# A two-helix minibinder against a pentatricopeptide repeat protein

The starting design, a 63-residue minibinder, laid two helices against a mostly helical surface of its target, a pentatricopeptide repeat-containing protein from a flowering plant (Mesangiospermae). All structures and binding effects described here were predicted by computation, and none was measured.

Target sequence: MEMKGLLPSIVTYNSLLRKLCEAGQMKDANNLLNEMSDKKIEPDNVTCNTLINAYCKIGDMESAWKFRNKMLEGGLVQDQFTYKALIHGFCKTREMDKAKELLFETIS

Starting design: MKEERKRLRRAFRSLMKEALEKLATTSNPELREFILEIKASATQAYKELMKELEEEEEEEEEQ

The two are predicted to dock like this:
């Protein structure tokens, strides 16, 4: 088992996280995040963007925004995937004014 | 409900105008691709939202 790289890595966690999010299993995804924290594995841009996109997809913009803020507080930089997910989510949830403000921020 | 639809239409048009103005003033290919993707994504979300609102209004009128 050890010879096959069985110790979880950030890549392994991000892959599992994506599968859980695609299945809509957000509670299990959050449990996986807690496991990452317990093992001192820091989230990266892929981790945060995966969660932000998942929350936007289900319309939970409050959770998506909270994760976006945690991403920034952790020293991670928003990229075009982050902006795309948030802007699309705001459009879906009748908050197009917020989508416009975010678009203006990204391209001014 | 009709007021909400009117508000969302104005907001959508304002978003599209902003995106088009930025396309007219930026030459960065990656930024242009990003703006085009946003326009397409927002348009689809708007169409779905307007369909949902139209259905809600029909249900209210039937009551």
């Amino acid at each position: 088992m050890e010879m096959k790289g069985l110790l979880p890595s950030i890549v392994t966690y991000n892959s599992l996280l994506r599968k859980l999010c695609e299945a809509g299993q957000m509670k299990d995804a959050n449990n996986l995040l807690n496991e990452m924290s317990d093992k001192k594995i820091e989230p990266d841009n892929v981790t945060c963007n995966t969660l932000i996109n998942a929350y936007c997809k289900i319309g939970d913009m409050e959770s998506a925004w909270k994760f976006r803020n945690k991403m920034l507080e952790g020293g991670l930089v928003q990229d075009q995937f982050t902006y795309k997910a948030l802007i699309h989510g705001f459009c879906k949830t009748r908050e197009m004014d917020k989508a416009k403000e975010l678009l203006f921020e990204t391209i001014s | 409900m009709k007021e909400e639809r009117k508000r969302l239409r104005r907001a959508f048009r304002s978003l599209m105008k902003e995106a088009l103005e930025k396309l007219a003033t930026t030459s960065n290919p990656e930024l242009r691709e990003f703006i085009l993707e946003i326009k397409a994504s927002a348009t689809q979300a708007y169409k779905e939202l307007m369909k949902e609102l139209e259905e809600e209004e029909e249900e209210e009128e039937e009551q």

Residues numbered 80 or above belong to the target, and lower numbers to the binder. On the binder's first helix, F12 touched M96, L15 lay against A99, K100 and L103, and S14 hydrogen-bonded to K100. On the second, I38 met K84 and I87, S41 hydrogen-bonded to H88, and A45 sat against C91 and K92. At one end of the site, K22, L31 and I35 gathered around I107. At the other, the target's loop residue R94 lay against L8 and L49 and formed a salt bridge with E56.

A script chose the swaps, and each mutant was made from and compared with the incumbent, the best design up to that point.

## L15F/F34L

The L15F/F34L mutant ranked about level with the starting design and was not kept. On the first helix, F15 retained leucine's contacts and extended to the target's I87. On the second, the smaller L34 lost Y83 and picked up T106, while I38 gained L103. A gain at one position may have offset a loss at the other, or both swaps may have mattered little.

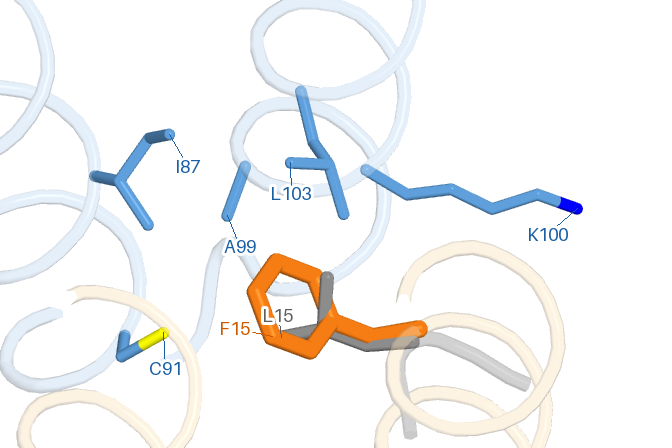
L15F with target residues I87, C91, A99, K100 and L103, showing the old side chain in gray, the new one in orange and the target's residues in blue. In every panel, a dashed line is a polar contact in that particular model; some don't hold up in repeat predictions, and the text doesn't count them.

## L49V

L49V was predicted to improve binding and became the incumbent. Leucine at this second-helix position had rested against the target's R94, whereas valine touched both R94 and K92. New salt bridges also appeared, from E48 to K92 and from E52 to R94. The shorter side chain may have let these long basic residues settle closer to the binder's glutamates.

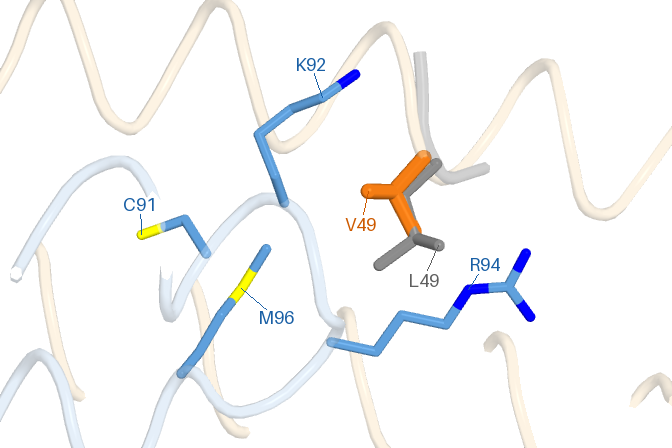
L49V with target residues C91, K92, R94 and M96.

## L8Q/K22I

With L8Q/K22I, the design was a far poorer predicted binder and was dropped. Both swaps lay on the first helix. Q8 still touched the target's R94, and I22 kept I107 while trading F104 for L103. Elsewhere, A45 lost C91 and K92, and I38 lost K84. E48 gained a bridge to R94, but the binder's R5 also came near that like charge. These changes suggest a less favorable seating of the helices, which could not be assigned to either swap.

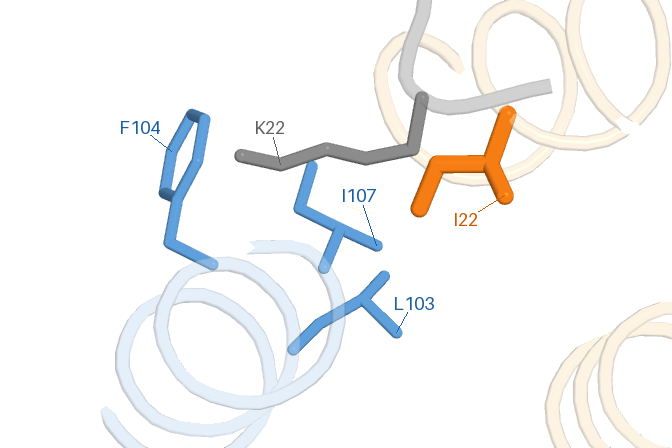
K22I with target residues L103, F104 and I107.

## L8E/L15E

L8E/L15E ranked far worse, and the incumbent stood. No reliable binding geometry emerged, so the new contacts could not be read. L8 had lain against the target's R94, and L15 against A99, K100 and L103. A carboxylate in the largely nonpolar setting of position 15 would be costly to strip of water, a plausible cause, although position 8 changed too.

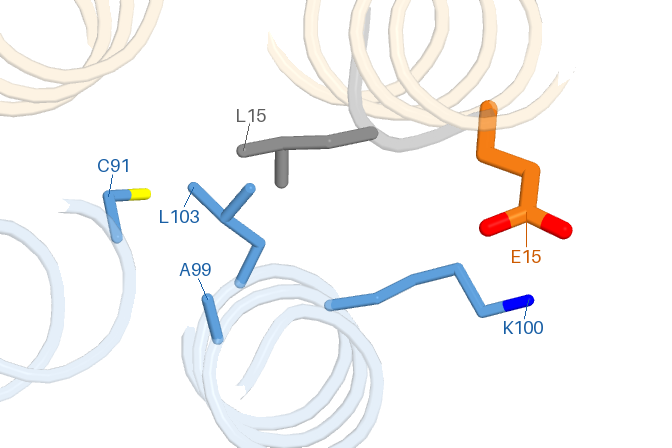
L15E with target residues C91, A99, K100 and L103.

## A19S/A45L

A19S/A45L was expected to be a much weaker binder and was rejected. On the first helix, serine only grazed the target's L103, as alanine had. On the second, L45 kept C91 but exchanged K92 for H88, and the E48 bridge to K92 disappeared. Leucine may have been too bulky for a point where the helix ran close to the target, though A19S could have contributed.

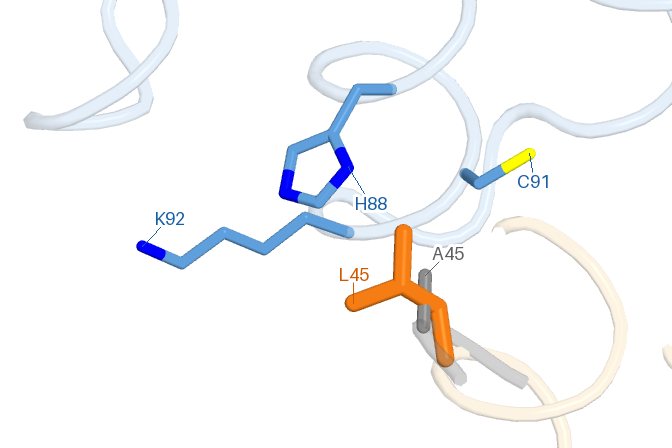
A45L with target residues H88, C91 and K92.

## L15F/K22I

The L15F/K22I mutant was superior by the score and replaced the incumbent, retaining L49V. F15 added the target's I87 and M96 to leucine's contacts, while Y46 lost M96. I22 lay against L103 and I107, where lysine had met F104 and I107. A broader ring and an uncharged side chain plausibly suited this hydrophobic stretch. Neither swap had brought a gain with its earlier partner, however, so the credit belonged to the pair in this background.

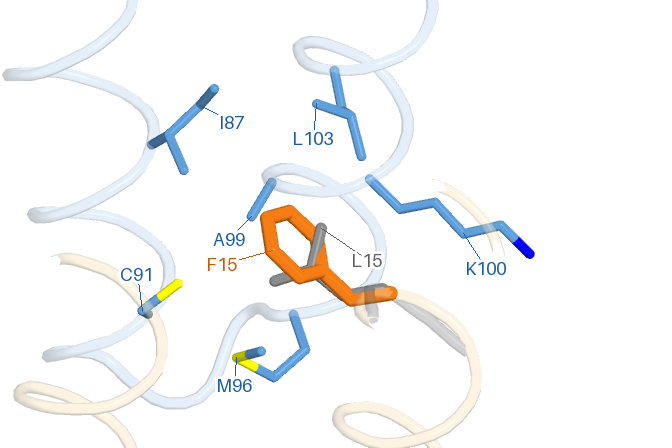
L15F with target residues I87, C91, M96, A99, K100 and L103.

## A19I/S41T

A19I/S41T was predicted to impair binding and was discarded. I19 remained at the fringe of the target's L103. On the second helix, S41 had hydrogen-bonded to H88, including through the backbone, but threonine merely rested against it. F15 also lost I87 and M96. Threonine keeps the hydroxyl, yet its extra methyl group may have spoiled the geometry, or the bulkier I19 may have shifted the helices.

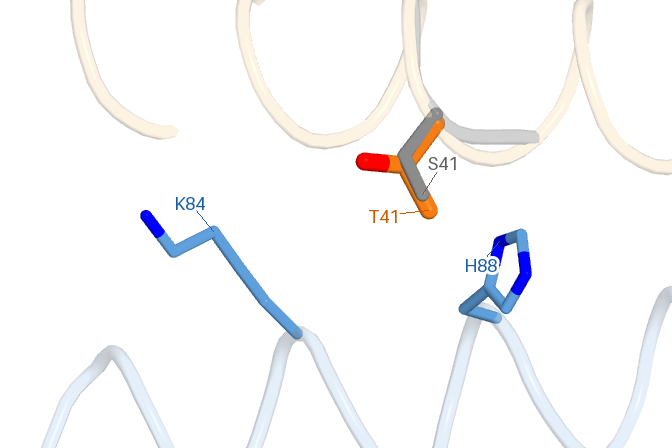
S41T with target residues K84 and H88.

## L8Y/L53W

L8Y/L53W left predicted binding essentially unchanged, so the incumbent stayed. Both leucines had touched the target's R94, and both aromatic replacements did too. Y8 also reached M96 and hydrogen-bonded to the backbone of C91. In exchange, F12 lost M96, and contacts shifted at E18 and I38. The region around R94 evidently had room for large rings but did not reward this pair.

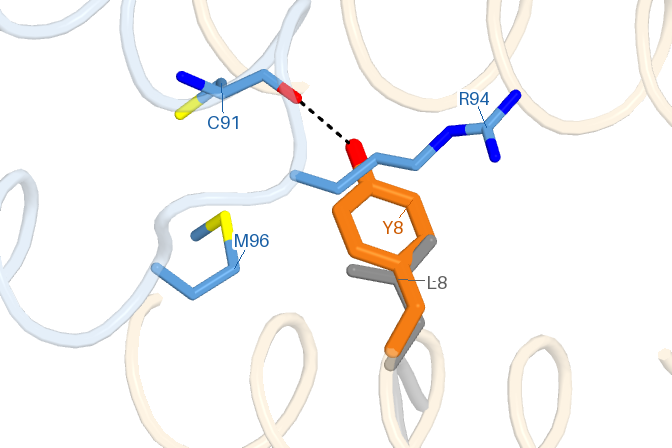
L8Y with target residues C91, R94 and M96.

## A45S/E52H

The second-helix mutant A45S/E52H was far inferior by the score and was set aside. S45 hydrogen-bonded to the target's H88 and kept C91, but no longer met K92, and S41 lost its backbone bond to H88. H52 only brushed R94 in place of glutamate's salt bridge, and the bridges from E48 and E56 vanished as well. A polar group at the close-fitting position 45, the missing charge at 52, or both could have been responsible.

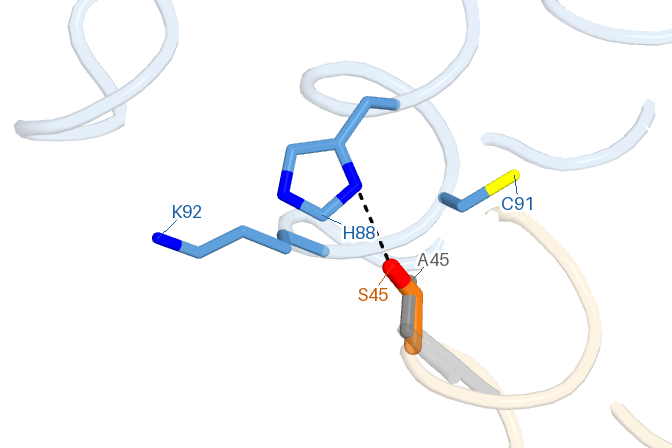
A45S with target residues H88, C91 and K92.

## L8Q/A42V

L8Q/A42V ranked better and became the incumbent, adding to L15F/K22I/L49V. Q8 lay against the target's R94 much as leucine had. On the second helix, A42 had scarcely reached C91, whereas valine made contact with both C91 and M96, and F15 gave up M96. Filling a small gap between these sulfur-containing side chains is a reasonable explanation, but A42V was never tested alone. The result also showed that Q8 and I22, unfavorable together earlier, were acceptable in this background.

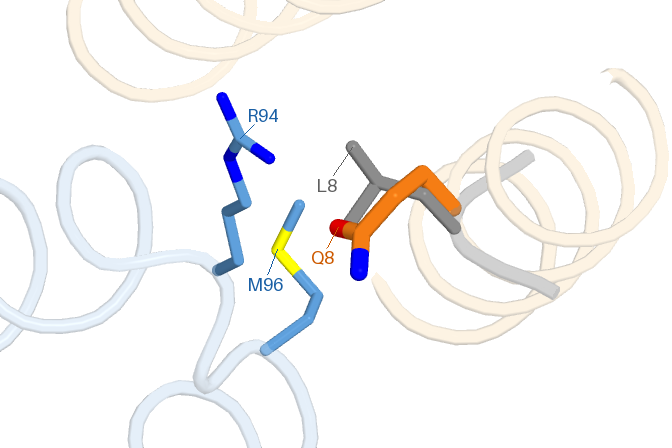
L8Q with target residues R94 and M96.

## F15L/E52K

F15L/E52K gave a poorer predicted binder and was not retained. Restoring leucine at position 15 removed the contact with the target's I87. Lysine at 52 replaced a salt bridge to R94 with a marginal contact between like charges, and E48 lost its bridge to K92. Reduced nonpolar coverage and reversed charge were both plausible costs.

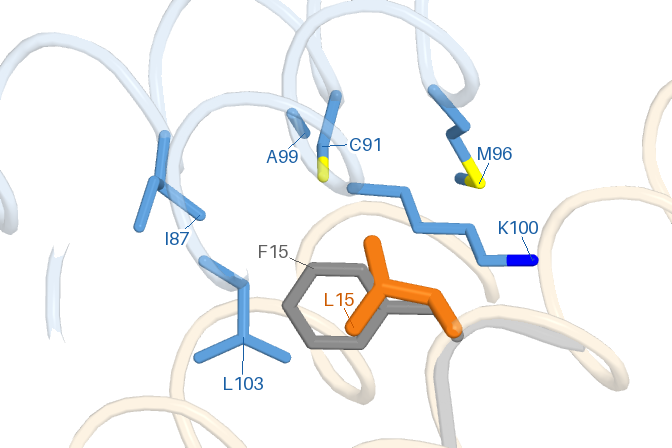
F15L with target residues I87, C91, M96, A99, K100 and L103.

## E48D

E48D ranked about the same as the incumbent, which remained in place. The shorter aspartate made no lasting contact with the target, where glutamate had bridged to K92. That bridge therefore seemed to contribute little, as is common for ion pairs exposed to water.

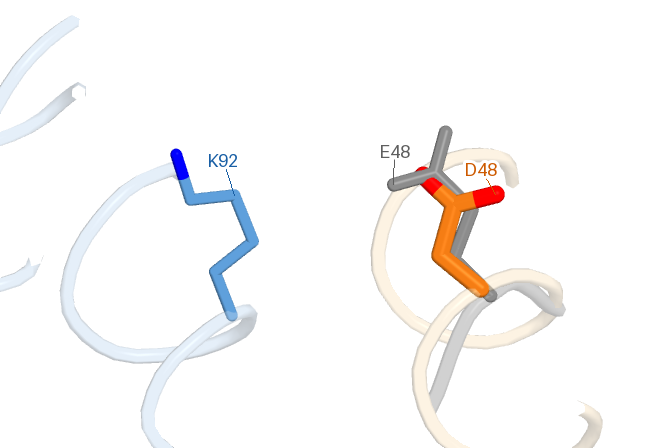
E48D with target residue K92.

## E18I/L53D

E18I/L53D was expected to be a weaker binder and was dropped. On the first helix, I18 added the target's K100 and F104 to glutamate's contact with L103. On the second, D53 replaced leucine's packing against R94 with a salt bridge, while E56 lost its own. The new acid may simply have displaced an existing partner at the cost of nonpolar contact, but the two swaps were not separated.

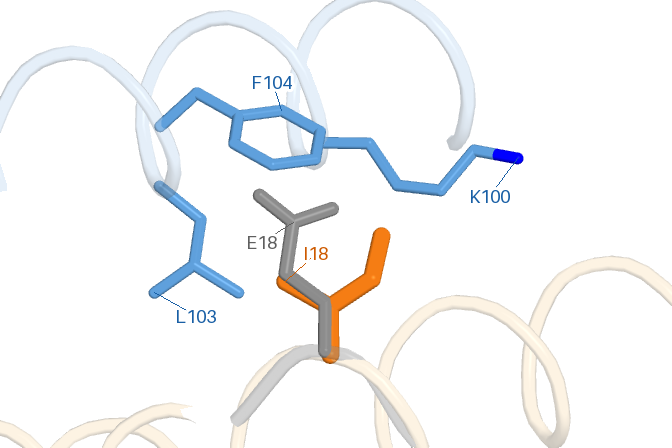
E18I with target residues K100, L103 and F104.

## Q44E/E48G

Q44E/E48G made no appreciable difference to predicted binding and was not adopted. Q44 had made no persistent target contact, and E44 only skimmed H88. Glycine removed the bridge from position 48 to K92, and A45 lost K92 as well. Once more, that bridge appeared dispensable.

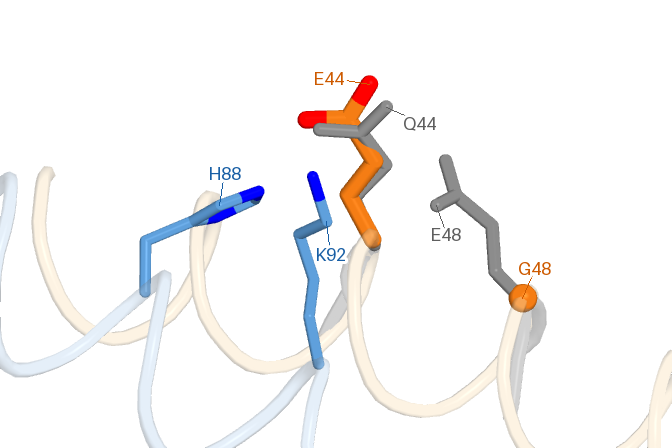
E48G and Q44E with target residues H88 and K92.

## E48R/E56Y

The E48R/E56Y mutant ranked worse, leaving the incumbent in place. Neither new side chain held a target contact, so their bridges to K92 and R94 were gone. E52 also lost R94, and A45 lost K92. Since position 48 had tolerated the loss of its bridge, the likelier costs were a positive charge near a basic patch or the loss of acidic partners for R94.

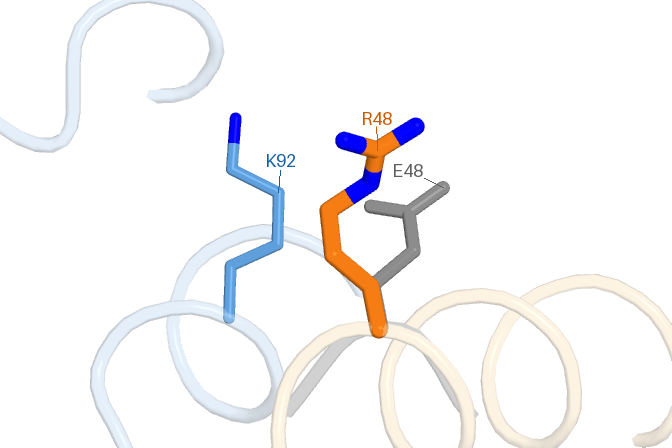
E48R with target residue K92.

## E18D/E48D

E18D/E48D was on a par with the incumbent by the score and was not kept. D18 left the target's L103, touched K100 and F104, and formed a salt bridge with K100. This time D48 did bridge to K92. With or without that bridge, aspartate at 48 had brought no predicted advantage.

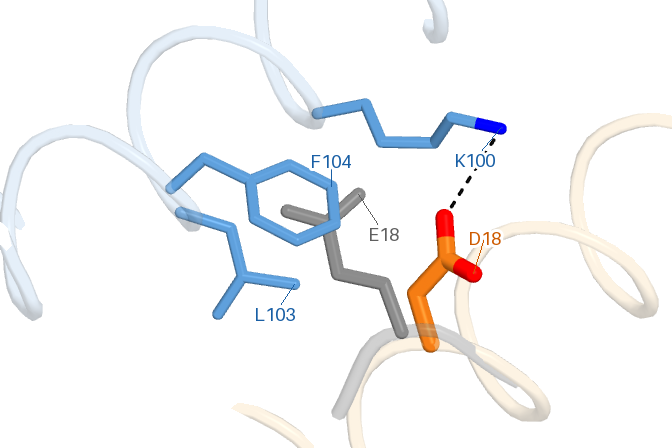
E18D with target residues K100, L103 and F104.

## E18D/L36Y

Predicted binding held steady with E18D/L36Y, and the incumbent stayed. D18 again exchanged the target's L103 for F104 and a bridge to K100. Position 36, on the second helix, had no regular target contact as either leucine or tyrosine, consistent with a site outside the interface.

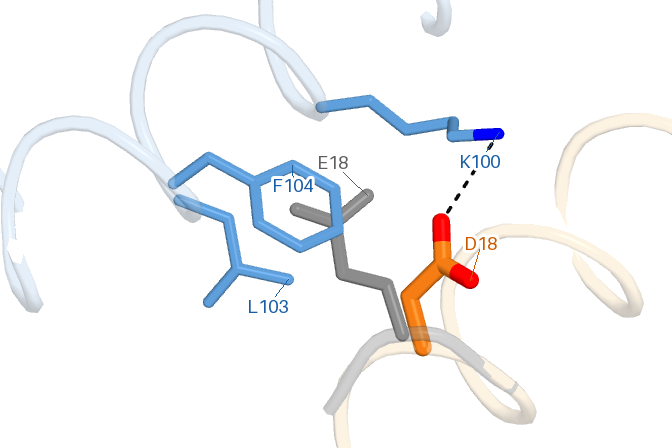
E18D with target residues K100, L103 and F104.

## Q44E

Q44E alone ranked level with the incumbent and was not taken forward. Neither glutamine nor glutamate engaged the target consistently, so the added charge apparently found no partner. F15 regained M96, a contact that had come and gone without tracking the outcome.

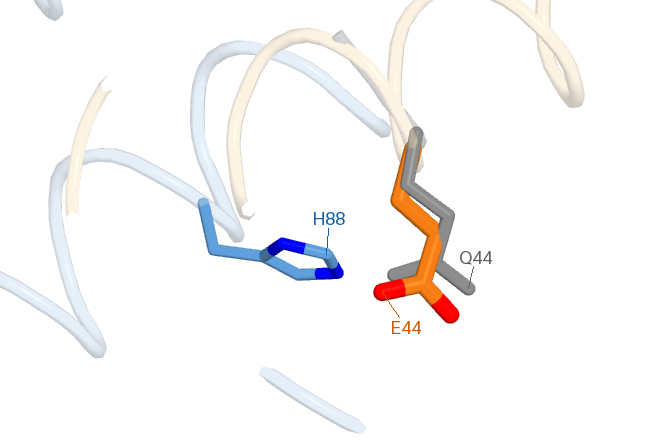
Q44E with target residue H88.

## E18D

By itself, E18D was neither a better nor a poorer predicted binder, and the incumbent was retained. Aspartate bridged to the target's K100 and touched F104 instead of L103, while F15 again reached M96. The new ion pair seemed to be worth no more than the contact it replaced.

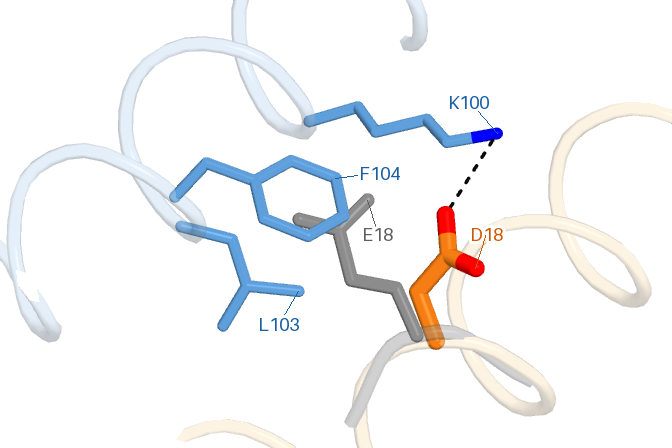
E18D with target residues K100, L103 and F104.

## The final design

The best design overall carried L8Q/L15F/K22I/A42V/L49V. It ranked far better than the starting design, and its interface was predicted with confidence.

Final sequence: MKEERKRQRRAFRSFMKEALEILATTSNPELREFILEIKASVTQAYKEVMKELEEEEEEEEEQ

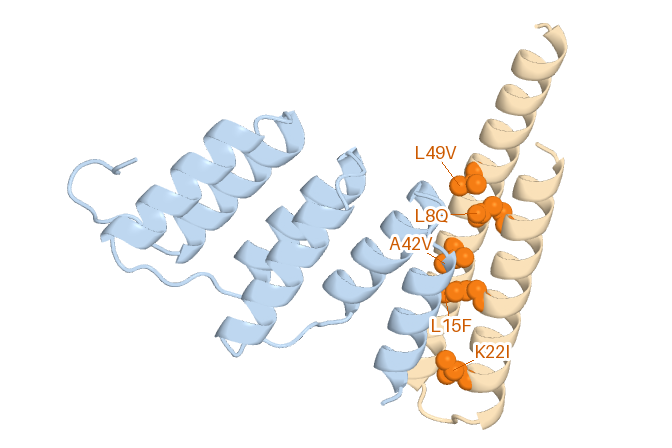
The final complex, with the target in pale blue, the binder in pale orange and the side chains that differ from the start as orange spheres.

## What the target wanted

The predictions favored nonpolar coverage of the target's surface from I87, C91 and M96 to L103 and I107. The binder supplied a large aromatic residue at 15, isoleucine at 22 and valine at 42, supported by F12, L31, F34 and I38. Where the second helix passed H88, C91 and K92, the preferred side chains were small: a hydrogen-bonding serine at 41, alanine at 45 and valine at 49. Only the valine at 49 proved its predicted benefit as a single swap, so the other preferences remained inferences.

Around the target's R94, the predictions favored keeping glutamates at 52 and 56 and leucine at 53. Position 8 accepted leucine, glutamine or tyrosine, depending on its companions. Extra acid at 44 and salt bridges from 18 and 48 made little difference.

The features to avoid, each seen only in paired swaps, were charge at 15, a bulkier or polar residue at 45, threonine at 41, and basic residues facing K92 and R94.